This lesson follows a nanobody, a single-domain antibody fragment, designed to bind a DUF3303 domain-containing protein from Flavobacteriales. The target may be one domain of a longer chain, and its sequence is: MNRRIKLLWDFRGPAAKETAKHHAIHLKDFVKKEALALDIVGSNDLSEFHSVAFMVVEESMMIQIRDALLPHRGEVYVE
The design we start from, our first template, is: QVQLQESGGGLVQAGGSLRLSCAASGTGLIIDEMGWYRQAPGKERELVASITILGRTKYADSVKGRFTISRDNAKNTVYLQMNSLKPEDTAVYYCAVDSFLIDYSTGPKRYWGQGTQVTVSS

Predicted starting complex, target first:
């Protein structure tokens, strides 16, 4: 089976939390619009001024989605 | 902030073909859904075809089987191949793109081209 990749967007500063939440909304819309099989999208606060948005993709789709949405980093998704 | 460059319109005989192009450019942009709309004199602007960033397409019933939309994401360019043209396809064709900033500081916004005339003679 292909691995799953968690794509991450980092947001920093006083607006980090709100910006990460807004980005997660755009990512949910992208999943719906593109009819992607995986709907594992959200945001997390890592600290007071650092939040992330994330989207999990199948490895086979990773390059295409990376080039389209320009995440800051990626990691292998387990679970 | 998005600039759209449309090309490919003109005058063509019924049964002929045309290919429209629309290149989107701008600094710090993510180009999302792209498409073509048309407006004939005295009619409302209507969707002709649209294509998502990963290639999912929609077509107006009146053009299915005759028109093909495609896109080149490396060039941020959308194409409309129009075959078997009919006089009723005569209209101004508008490129439409949805775009937002790479830092996601604004929500998605739709941008329109200036329009290109397509005239199909009998």
């Amino acid at each position: 089976m292909n691995r799953r990749i968690k794509l991450l967007w980092d947001f920093r500063g006083p607006a980090a939390k709100e910006t990460a939440k807004h980005h997660a909304i755009h990512l949910k819309d992208f999943v719906k619009k593109e009819a992607l099989a995986l709907d594992i999208v959200g945001s997390n606060d890592l600290s007071e001024f650092h939040s992330v948005a994330f989207m999990v993709v199948e490895e086979s789709m990773m390059i295409q989605i990376r080039d389209a949405l320009l995440p800051h980093r990626g990691e292998v998704y387990v679970e | 902030q998005v600039q759209l460059q449309e090309s490919g319109g003109g005058l063509v005989q019924a049964g002929g073909s045309l290919r429209l192009s629309c290149a989107a450019s701008g600094t710090g942009l993510i180009i999302d859904e792209m498409g073509w709309y048309r407006q004939a004199p005295g009619k409302e602007r209507e969707l002709v075809a649209s294509i998502t960033i990963l290639g999912r397409t929609k077509y107006a019933d009146s053009v299915k089987g005759r028109f093909t939309i495609s896109r080149d994401n490396a060039k941020n360019t959308v194409y409309l191949q129009m075959n078997s043209l009919k006089p009723e396809d005569t209209a101004v064709y508008y490129c439409a793109v949805d775009s937002f900033l790479i830092d996601y500081s604004t929500g998605p916004k739709r941008y329109w081209g200036q329009g290109t005339q397509v005239t199909v003679s009998s």

Structures and outcomes alike are computed, not measured: every effect reported here rests on how a structure prediction model scores the interface. Residues are numbered sequentially along each chain.

How does the starting design sit? All three of its binding loops touch the target. In CDR1, Ile30 packs against target Leu69, while Asp32 and Glu33 both form salt bridges with target Lys33; Asp32 also lies near the like charges of target Asp29 and Glu34. In CDR2, Thr52, Ile53, Leu54 and Arg56 gather around target Phe30, Glu34 and Ala68. In CDR3, Ile102, Tyr104 and Pro108 reach target Leu70, His23 and His26. Each mutant below is built on the template of the moment, so try to answer before reading on.

Problem: True or false: p.Glu33Leu + p.Thr52Gly + p.Ile53Val + p.Tyr104Phe would cost the binder some of its binding to the target.

Solution: True; a large loss of binding is predicted, and the template stays. Glu33 had its salt bridge with target Lys33, Thr52 a hydrogen bond to target Glu34, and Tyr104 one to the backbone of target Leu69. The model finds no placement it trusts for the mutant, so the new contacts are unknown. Probably the lost charge and hydroxyls matter, though the four mutations cannot be separated.

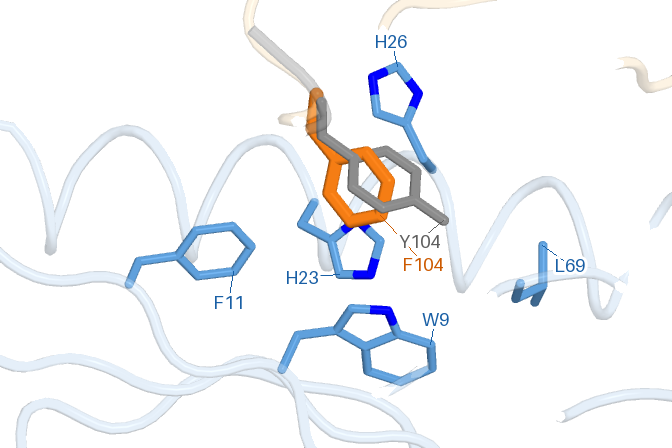
p.Tyr104Phe laid onto the template's pose, with the old side chain gray, the new one orange, and target residues including His23, His26 and Leu69 blue. In every panel, a dashed line is a polar contact in that particular model; some don't hold up in repeat predictions, and the text doesn't count them.

Problem: Would you be able to tell me whether p.Ile53Ser + p.Leu54His damages the interface between this binder and the target?

Solution: Yes, predicted binding suffers badly, and the template is kept. Both CDR2 residues packed on target Phe30, Ile53 also on Ala68 and Leu54 also on Glu34 and Gln64. No reliable pose shows what the mutant does instead. A likely reason is polarity: serine and histidine are poorer partners for a greasy patch.

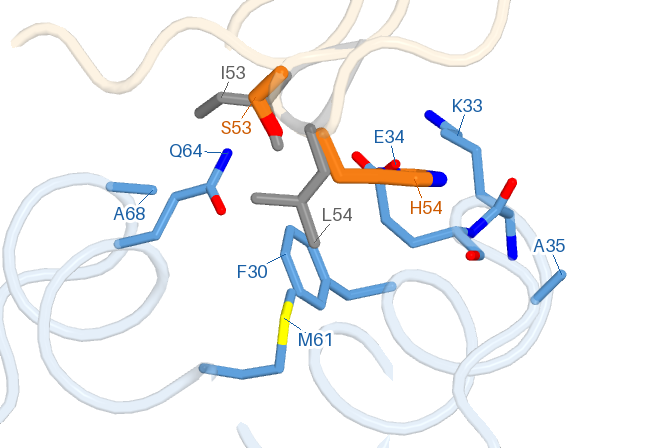
p.Ile53Ser and p.Leu54His laid onto the template's pose, near target Phe30, Glu34, Gln64 and Ala68.

Problem: Classify the effect of p.Ile30Thr + p.Arg56Tyr + p.Pro108Ile on binding to the target as increased, decreased, or unchanged.

Solution: Decreased, and by a wide predicted margin; the template stands. Ile30 packed on target Leu69, Arg56 on Glu34 and Ala35, and Pro108 on His26. The mutant's own contacts cannot be read with confidence. Tyrosine lacks the positive charge that arginine holds beside target Glu34, which may contribute, but three loops changed at once.

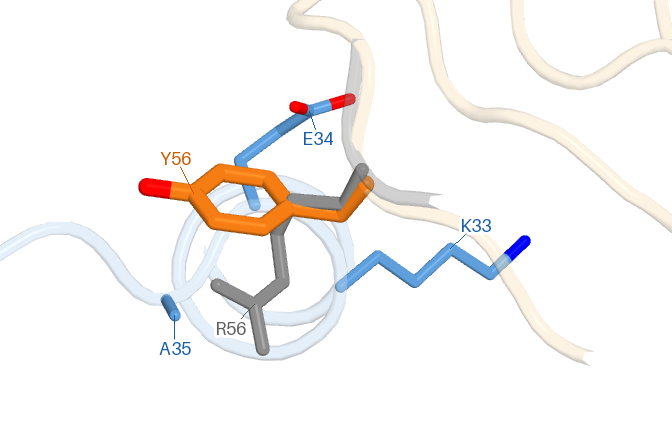
p.Arg56Tyr beside target Lys33, Glu34 and Ala35.

Problem: Gain, loss or no change from p.Ile30Phe + p.Ile53Tyr?

Solution: Loss, a large one by prediction, so the template is unchanged. Ile30 met target Leu69, and Ile53 sat on target Phe30 and Ala68. Where the aromatic replacements settle is not resolved. Both are bulkier than isoleucine, so one or both may simply not fit.

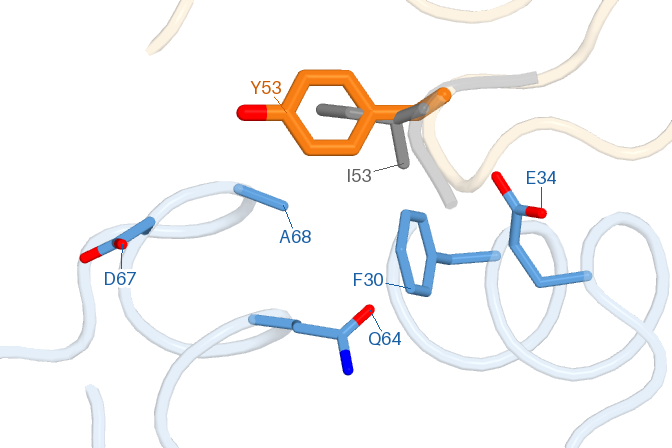
p.Ile53Tyr near target Phe30, Glu34, Gln64, Asp67 and Ala68.

Problem: Comment on whether p.Gly55Asp + p.Tyr104Phe favours or disfavours binding to the target.

Solution: It strongly disfavours binding, the model predicts, and the template remains. Gly55, in CDR2, made only slight contact with target Glu34; Tyr104, in CDR3, packed on His23 and hydrogen-bonded to the backbone of Leu69. The mutant's pose is too uncertain to read. Aspartate would bring a negative charge towards target Glu34, a plausible source of repulsion, while phenylalanine lacks the hydroxyl; which counts more is unknown.

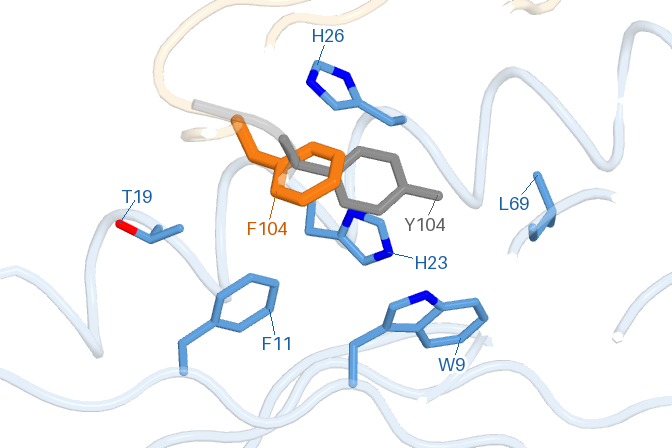
p.Tyr104Phe near target Phe11, Thr19, His23, His26 and Leu69.

Problem: When you have a moment, I would like to know how the p.Asp32Glu + p.Thr52Ser + p.Ile102Val + p.Tyr104Lys variant compares with the template in its affinity for the target.

Solution: It falls short of the template in predicted affinity, clearly though less severely than the mutants so far, and is not carried forward. Asp32 paired with target Lys33 but crowded target Asp29 and Glu34; Thr52 bonded to Glu34, Ile102 packed on Leu70 and Tyr104 on His23. No dependable structure shows the replacements. Glutamate keeps the negative charge, so any repulsion at position 32 probably persists.

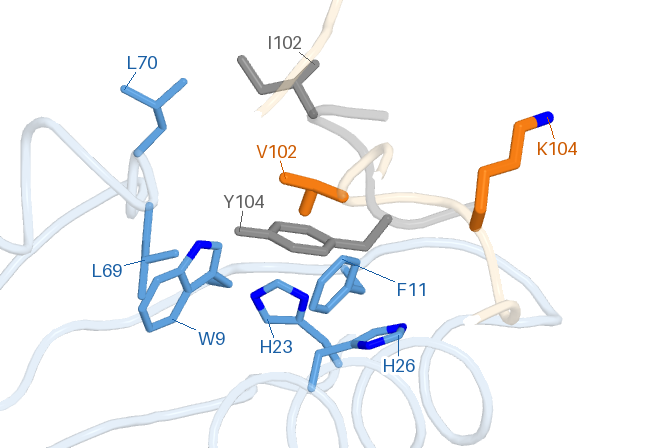
p.Ile102Val and p.Tyr104Lys near target His23, His26, Leu69 and Leu70.

Problem: True or false: p.Ile30Met + p.Leu54Met + p.Pro108Ser would cost the binder some of its binding to the target.

Solution: True; the predicted loss is large, and the template holds its place. Ile30 packed on target Leu69, Leu54 on Phe30, Glu34 and Gln64, and Pro108 on His26. The model cannot settle the new contacts. Methionine is still hydrophobic, so polarity alone does not explain this result, and the contacts do not say which mutation is to blame.

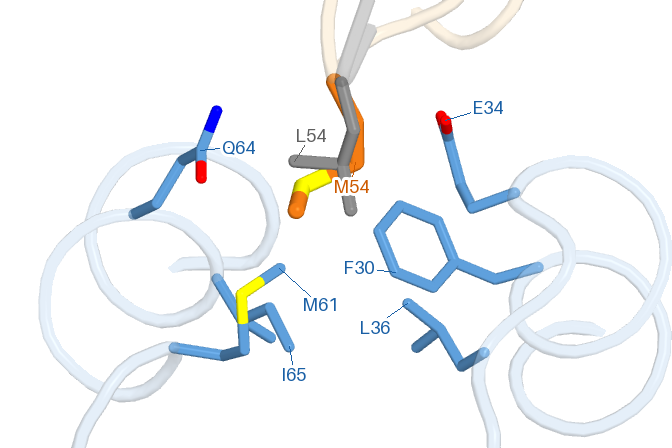
p.Leu54Met near target Phe30, Glu34, Met61, Gln64 and Ile65.

Problem: Would you be able to tell me whether p.Thr52His + p.Ile53Asp + p.Leu54Val + p.Gly107Leu damages the interface between this binder and the target?

Solution: Yes, heavy damage is predicted, and the template carries on. Three neighbours in CDR2 change where they meet target Phe30, Glu34 and Ala68, along with Gly107 in CDR3, which only brushed target His26. The result has no trustworthy pose. Aspartate at position 53 puts a charge where isoleucine packed on nonpolar residues, a likely but unproven culprit.

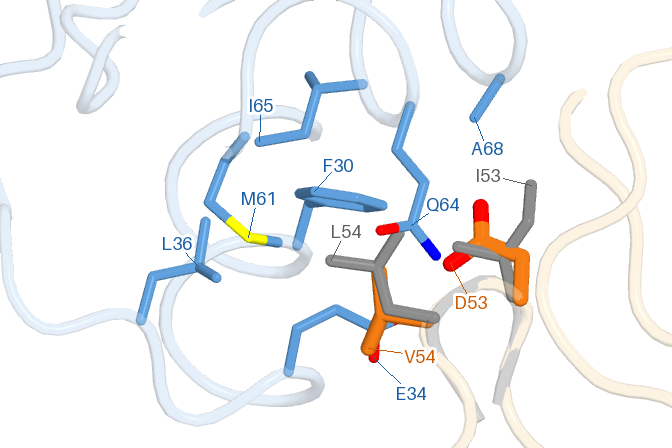
p.Ile53Asp and p.Leu54Val laid onto the template's pose, near target Phe30, Glu34, Gln64 and Ala68.

Problem: Classify the effect of p.Asp32Leu + p.Ile53Leu on binding to the target as increased, decreased, or unchanged.

Solution: Increased, by prediction, and this mutant becomes the new template. Leu32 gives up the salt bridge with target Lys33 but packs on Asp29, Phe30 and Lys33. Leu53 keeps its predecessor's contacts: packing on Phe30 and Ala68, and a backbone hydrogen bond to Glu34. Elsewhere Phe100 now packs on His23, while Tyr104 leaves His23 and Arg56 leaves Ala35. Removing a negative charge from beside target Asp29 and Glu34 may help, though the two mutations were made together.

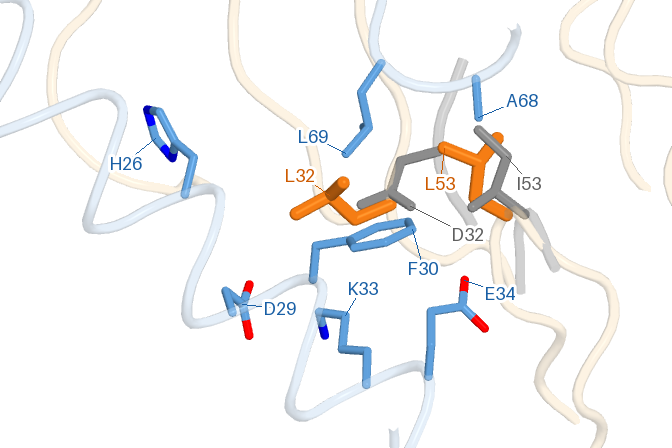
p.Asp32Leu and p.Ile53Leu among target Asp29, Phe30, Lys33, Glu34 and Ala68.

Problem: Gain, loss or no change from p.Leu54Gly + p.Arg56Asp + p.Phe100Leu?

Solution: Loss, and a large predicted one; the template stays. Leu54 packed on target Phe30, Glu34 and Gln64, Arg56 on Glu34, and Phe100 on His23 and His26. What remains of this is unclear, since the model commits to no pose. Aspartate reverses the charge facing target Glu34, which probably hurts, but the other two mutations may as well.

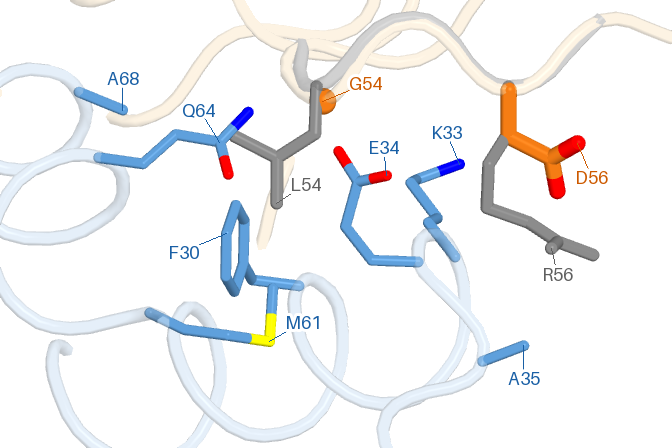
p.Leu54Gly and p.Arg56Asp laid onto the template's pose, near target Phe30, Lys33, Glu34 and Gln64.

Problem: Comment on whether p.Phe100Ile + p.Gly107Asp + p.Pro108Phe favours or disfavours binding to the target.

Solution: It does neither; predicted binding is about the same, and the template is retained. In CDR3, Ile100 loses the packing on target His23 and keeps only a light touch on His26. Phe108 packs on Ile25, His26 and Asp29 where proline met His26, and Leu101 now reaches His23. Asp107 makes no steady contact. The gains and losses may roughly cancel.

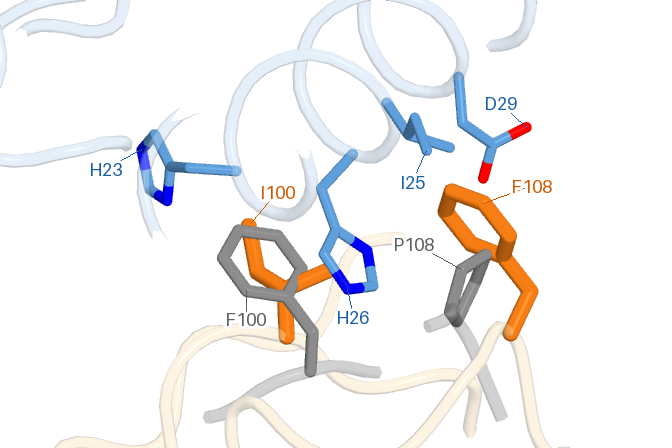
p.Phe100Ile and p.Pro108Phe near target His23, Ile25, His26 and Asp29.

Problem: When you have a moment, I would like to know how the p.Asp103Gly + p.Gly107Pro + p.Lys109Glu variant compares with the template in its affinity for the target.

Solution: It outperforms the template in predicted affinity and takes its place. The mutated CDR3 positions themselves do little: Gly103 and Pro107 make only light contacts, and Glu109, like Lys109, makes none. Their neighbours change more, with Ile102 packing on target Leu70 and Ser105 hydrogen-bonding to Thr19, side chain and backbone. The benefit may therefore be indirect, through the loop's shape.

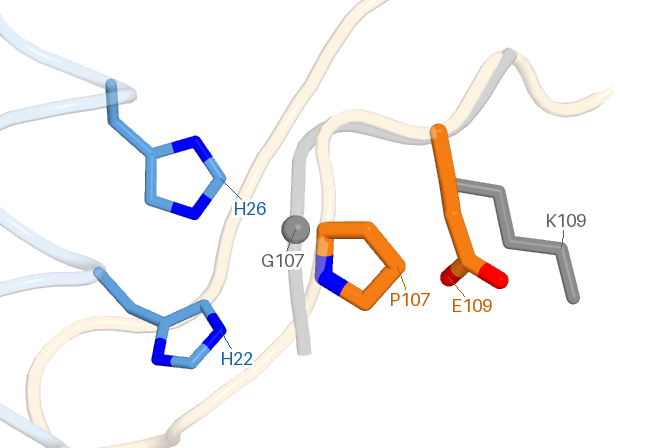
p.Gly107Pro and p.Lys109Glu, with target His22 and His26.

Problem: True or false: p.Leu32Tyr + p.Thr52Tyr + p.Leu54Thr would cost the binder some of its binding to the target.

Solution: True; a large loss is predicted, and the template survives. Leu32 packed on target Asp29, Phe30 and Lys33, Thr52 hydrogen-bonded to Glu34, and Leu54 packed on Phe30, Glu34 and Gln64. The mutant's arrangement is left undecided. Threonine is smaller and more polar than leucine, so it probably covers Phe30 less well, but the loss cannot be pinned on it alone.

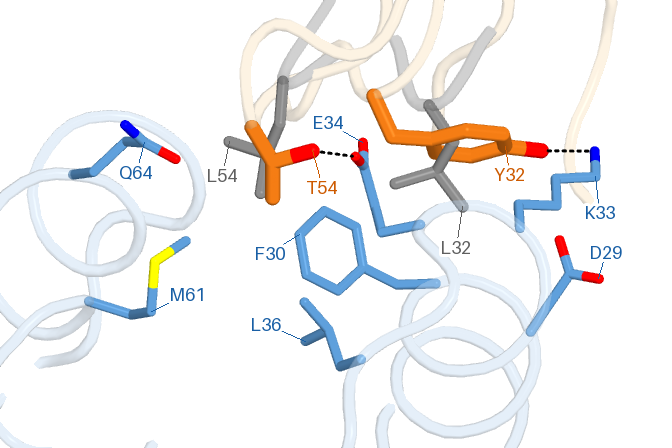
p.Leu32Tyr and p.Leu54Thr near target Asp29, Phe30, Lys33, Glu34 and Gln64.

Problem: Would you be able to tell me whether p.Gly28Phe + p.Ile31Val + p.Ser105Leu + p.Pro108Leu damages the interface between this binder and the target?

Solution: No, it is predicted to benefit binding, and it becomes the template. Phe28 and Val31, in CDR1, touch nothing on the target, as before. In CDR3, Leu105 gives up Ser105's hydrogen bonds to target Thr19, but packs on Glu18, Thr19 and His22 and gains a backbone hydrogen bond to His22. Thr106 adds another to His22. Leu108 shifts from Ile25 and His26 to Asp29, and Thr52 no longer packs on Lys33. Leucine's larger nonpolar surface at 105 may help, though no mutation is isolated.

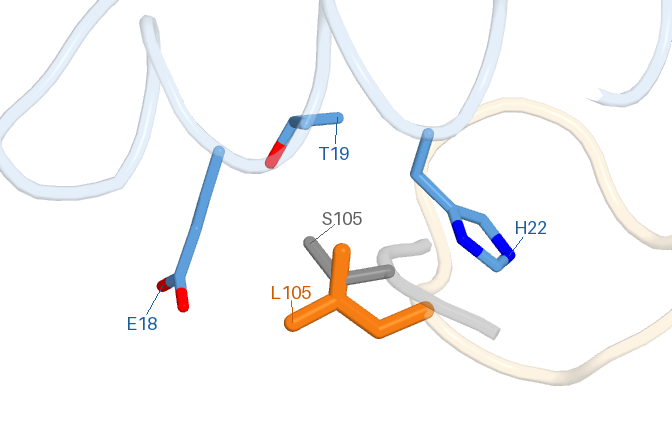
p.Ser105Leu beside target Glu18, Thr19 and His22.

Problem: Classify the effect of p.Tyr104Arg + p.Thr106Glu on binding to the target as increased, decreased, or unchanged.

Solution: Unchanged, or nearly so, by prediction; the template stays. Position 104 grazes target His22 with either side chain. Residue 106 holds target His22 and His26 through its backbone, and Glu106 keeps both hydrogen bonds. That probably explains why the side chain can change freely here.

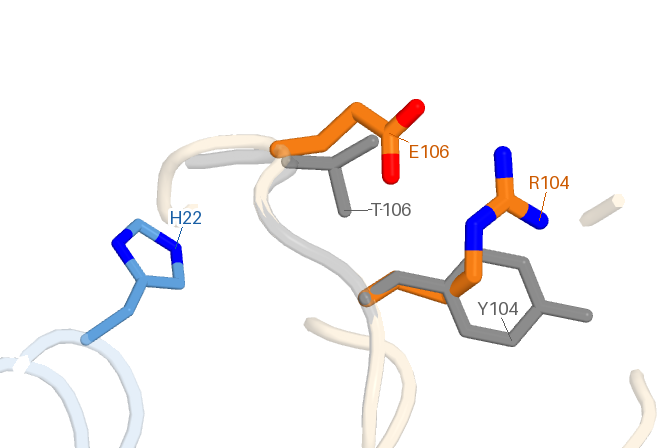
p.Tyr104Arg and p.Thr106Glu near target His22.

Problem: Gain, loss or no change from p.Ser99Ala + p.Thr106Glu?

Solution: No change of note is predicted, and the template is kept. Residue 99, in CDR3, has no steady contact with the target as serine or as alanine. Glu106 again preserves the backbone hydrogen bonds to target His22 and His26, which fits the idea that the backbone does the work.

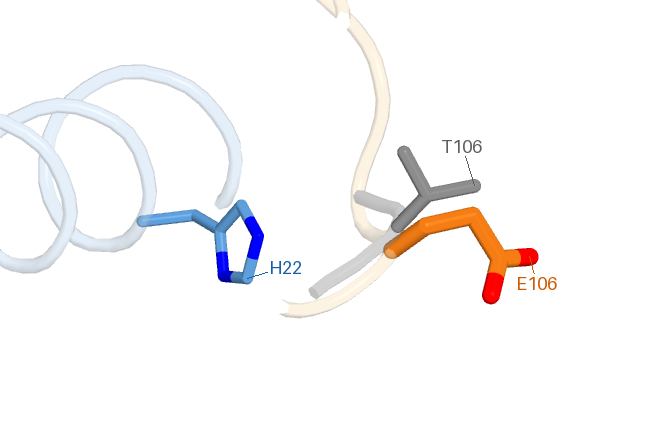
p.Thr106Glu near target His22.

Problem: Comment on whether p.Leu32Tyr + p.Leu53Met + p.Arg56Tyr favours or disfavours binding to the target.

Solution: It disfavours binding, a plain predicted loss, and the template is not replaced. Tyr32 actually gains contacts, packing on target His26 and Leu69 as well and hydrogen-bonding to the backbone of His26. Met53 keeps all of Leu53's. But Tyr56 scarcely meets Glu34, where Arg56 packed, and Glu33 stops packing on Lys33. Losing arginine's positive charge beside Glu34 may outweigh the gains, though more contacts here plainly do not mean a better prediction.

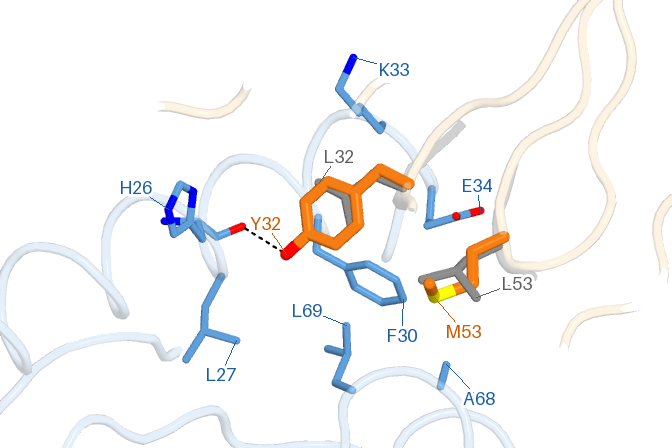
p.Leu32Tyr and p.Leu53Met near target His26, Phe30, Lys33, Glu34, Ala68 and Leu69.

The overall best is the mutant that brought in Phe28, Val31, Leu105 and Leu108, predicted to bind far better than the starting design: QVQLQESGGGLVQAGGSLRLSCAASGTFLIVLEMGWYRQAPGKERELVASITLLGRTKYADSVKGRFTISRDNAKNTVYLQMNSLKPEDTAVYYCAVDSFLIGYLTPLERYWGQGTQVTVSS

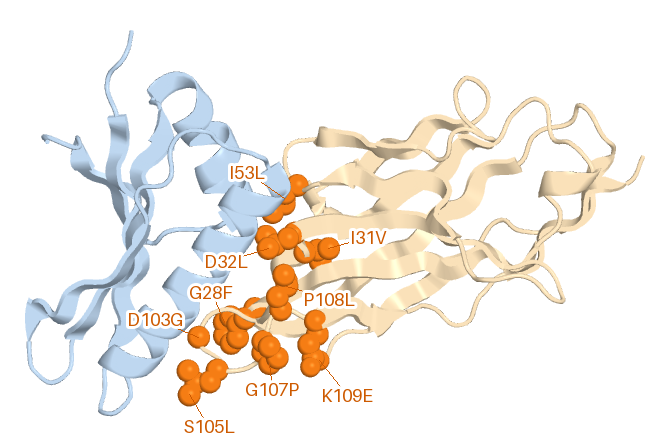
The whole final complex, target pale blue and binder pale orange, with the side chains that differ from the start as orange spheres.

What, then, does this target want from a binder? The predictions favor a greasy centre with charges matched around it. At 53 and 54, in CDR2, leucine covers target Phe30, and every replacement tried at 54 came with a loss, always in company. Leucine at 32 suits the spot near target Asp29 better than an acid seems to, and tyrosine there appeared only in losing mutants. Ile30 rests on Leu69 and Leu70, and its three replacements all accompanied large losses.

Around that centre, keep acids facing target Lys33, as Glu33 and Asp98 do, and keep Thr52 and Arg56 by target Glu34. Avoid adding negative charge near Glu34: aspartate at 55 or 56 came with large losses, though never alone. In CDR3, nonpolar side chains at 100, 102 and 105 meet the His22, His23 and Leu70 region, with leucine at 108 by Asp29. At 106 the backbone matters more than the side chain. Position 104 tolerates arginine in the final setting, although changes there accompanied losses earlier. Most of these mutations travelled in groups, so treat each lesson as a lead to test singly, and remember that whether any of these designs really binds is unknown.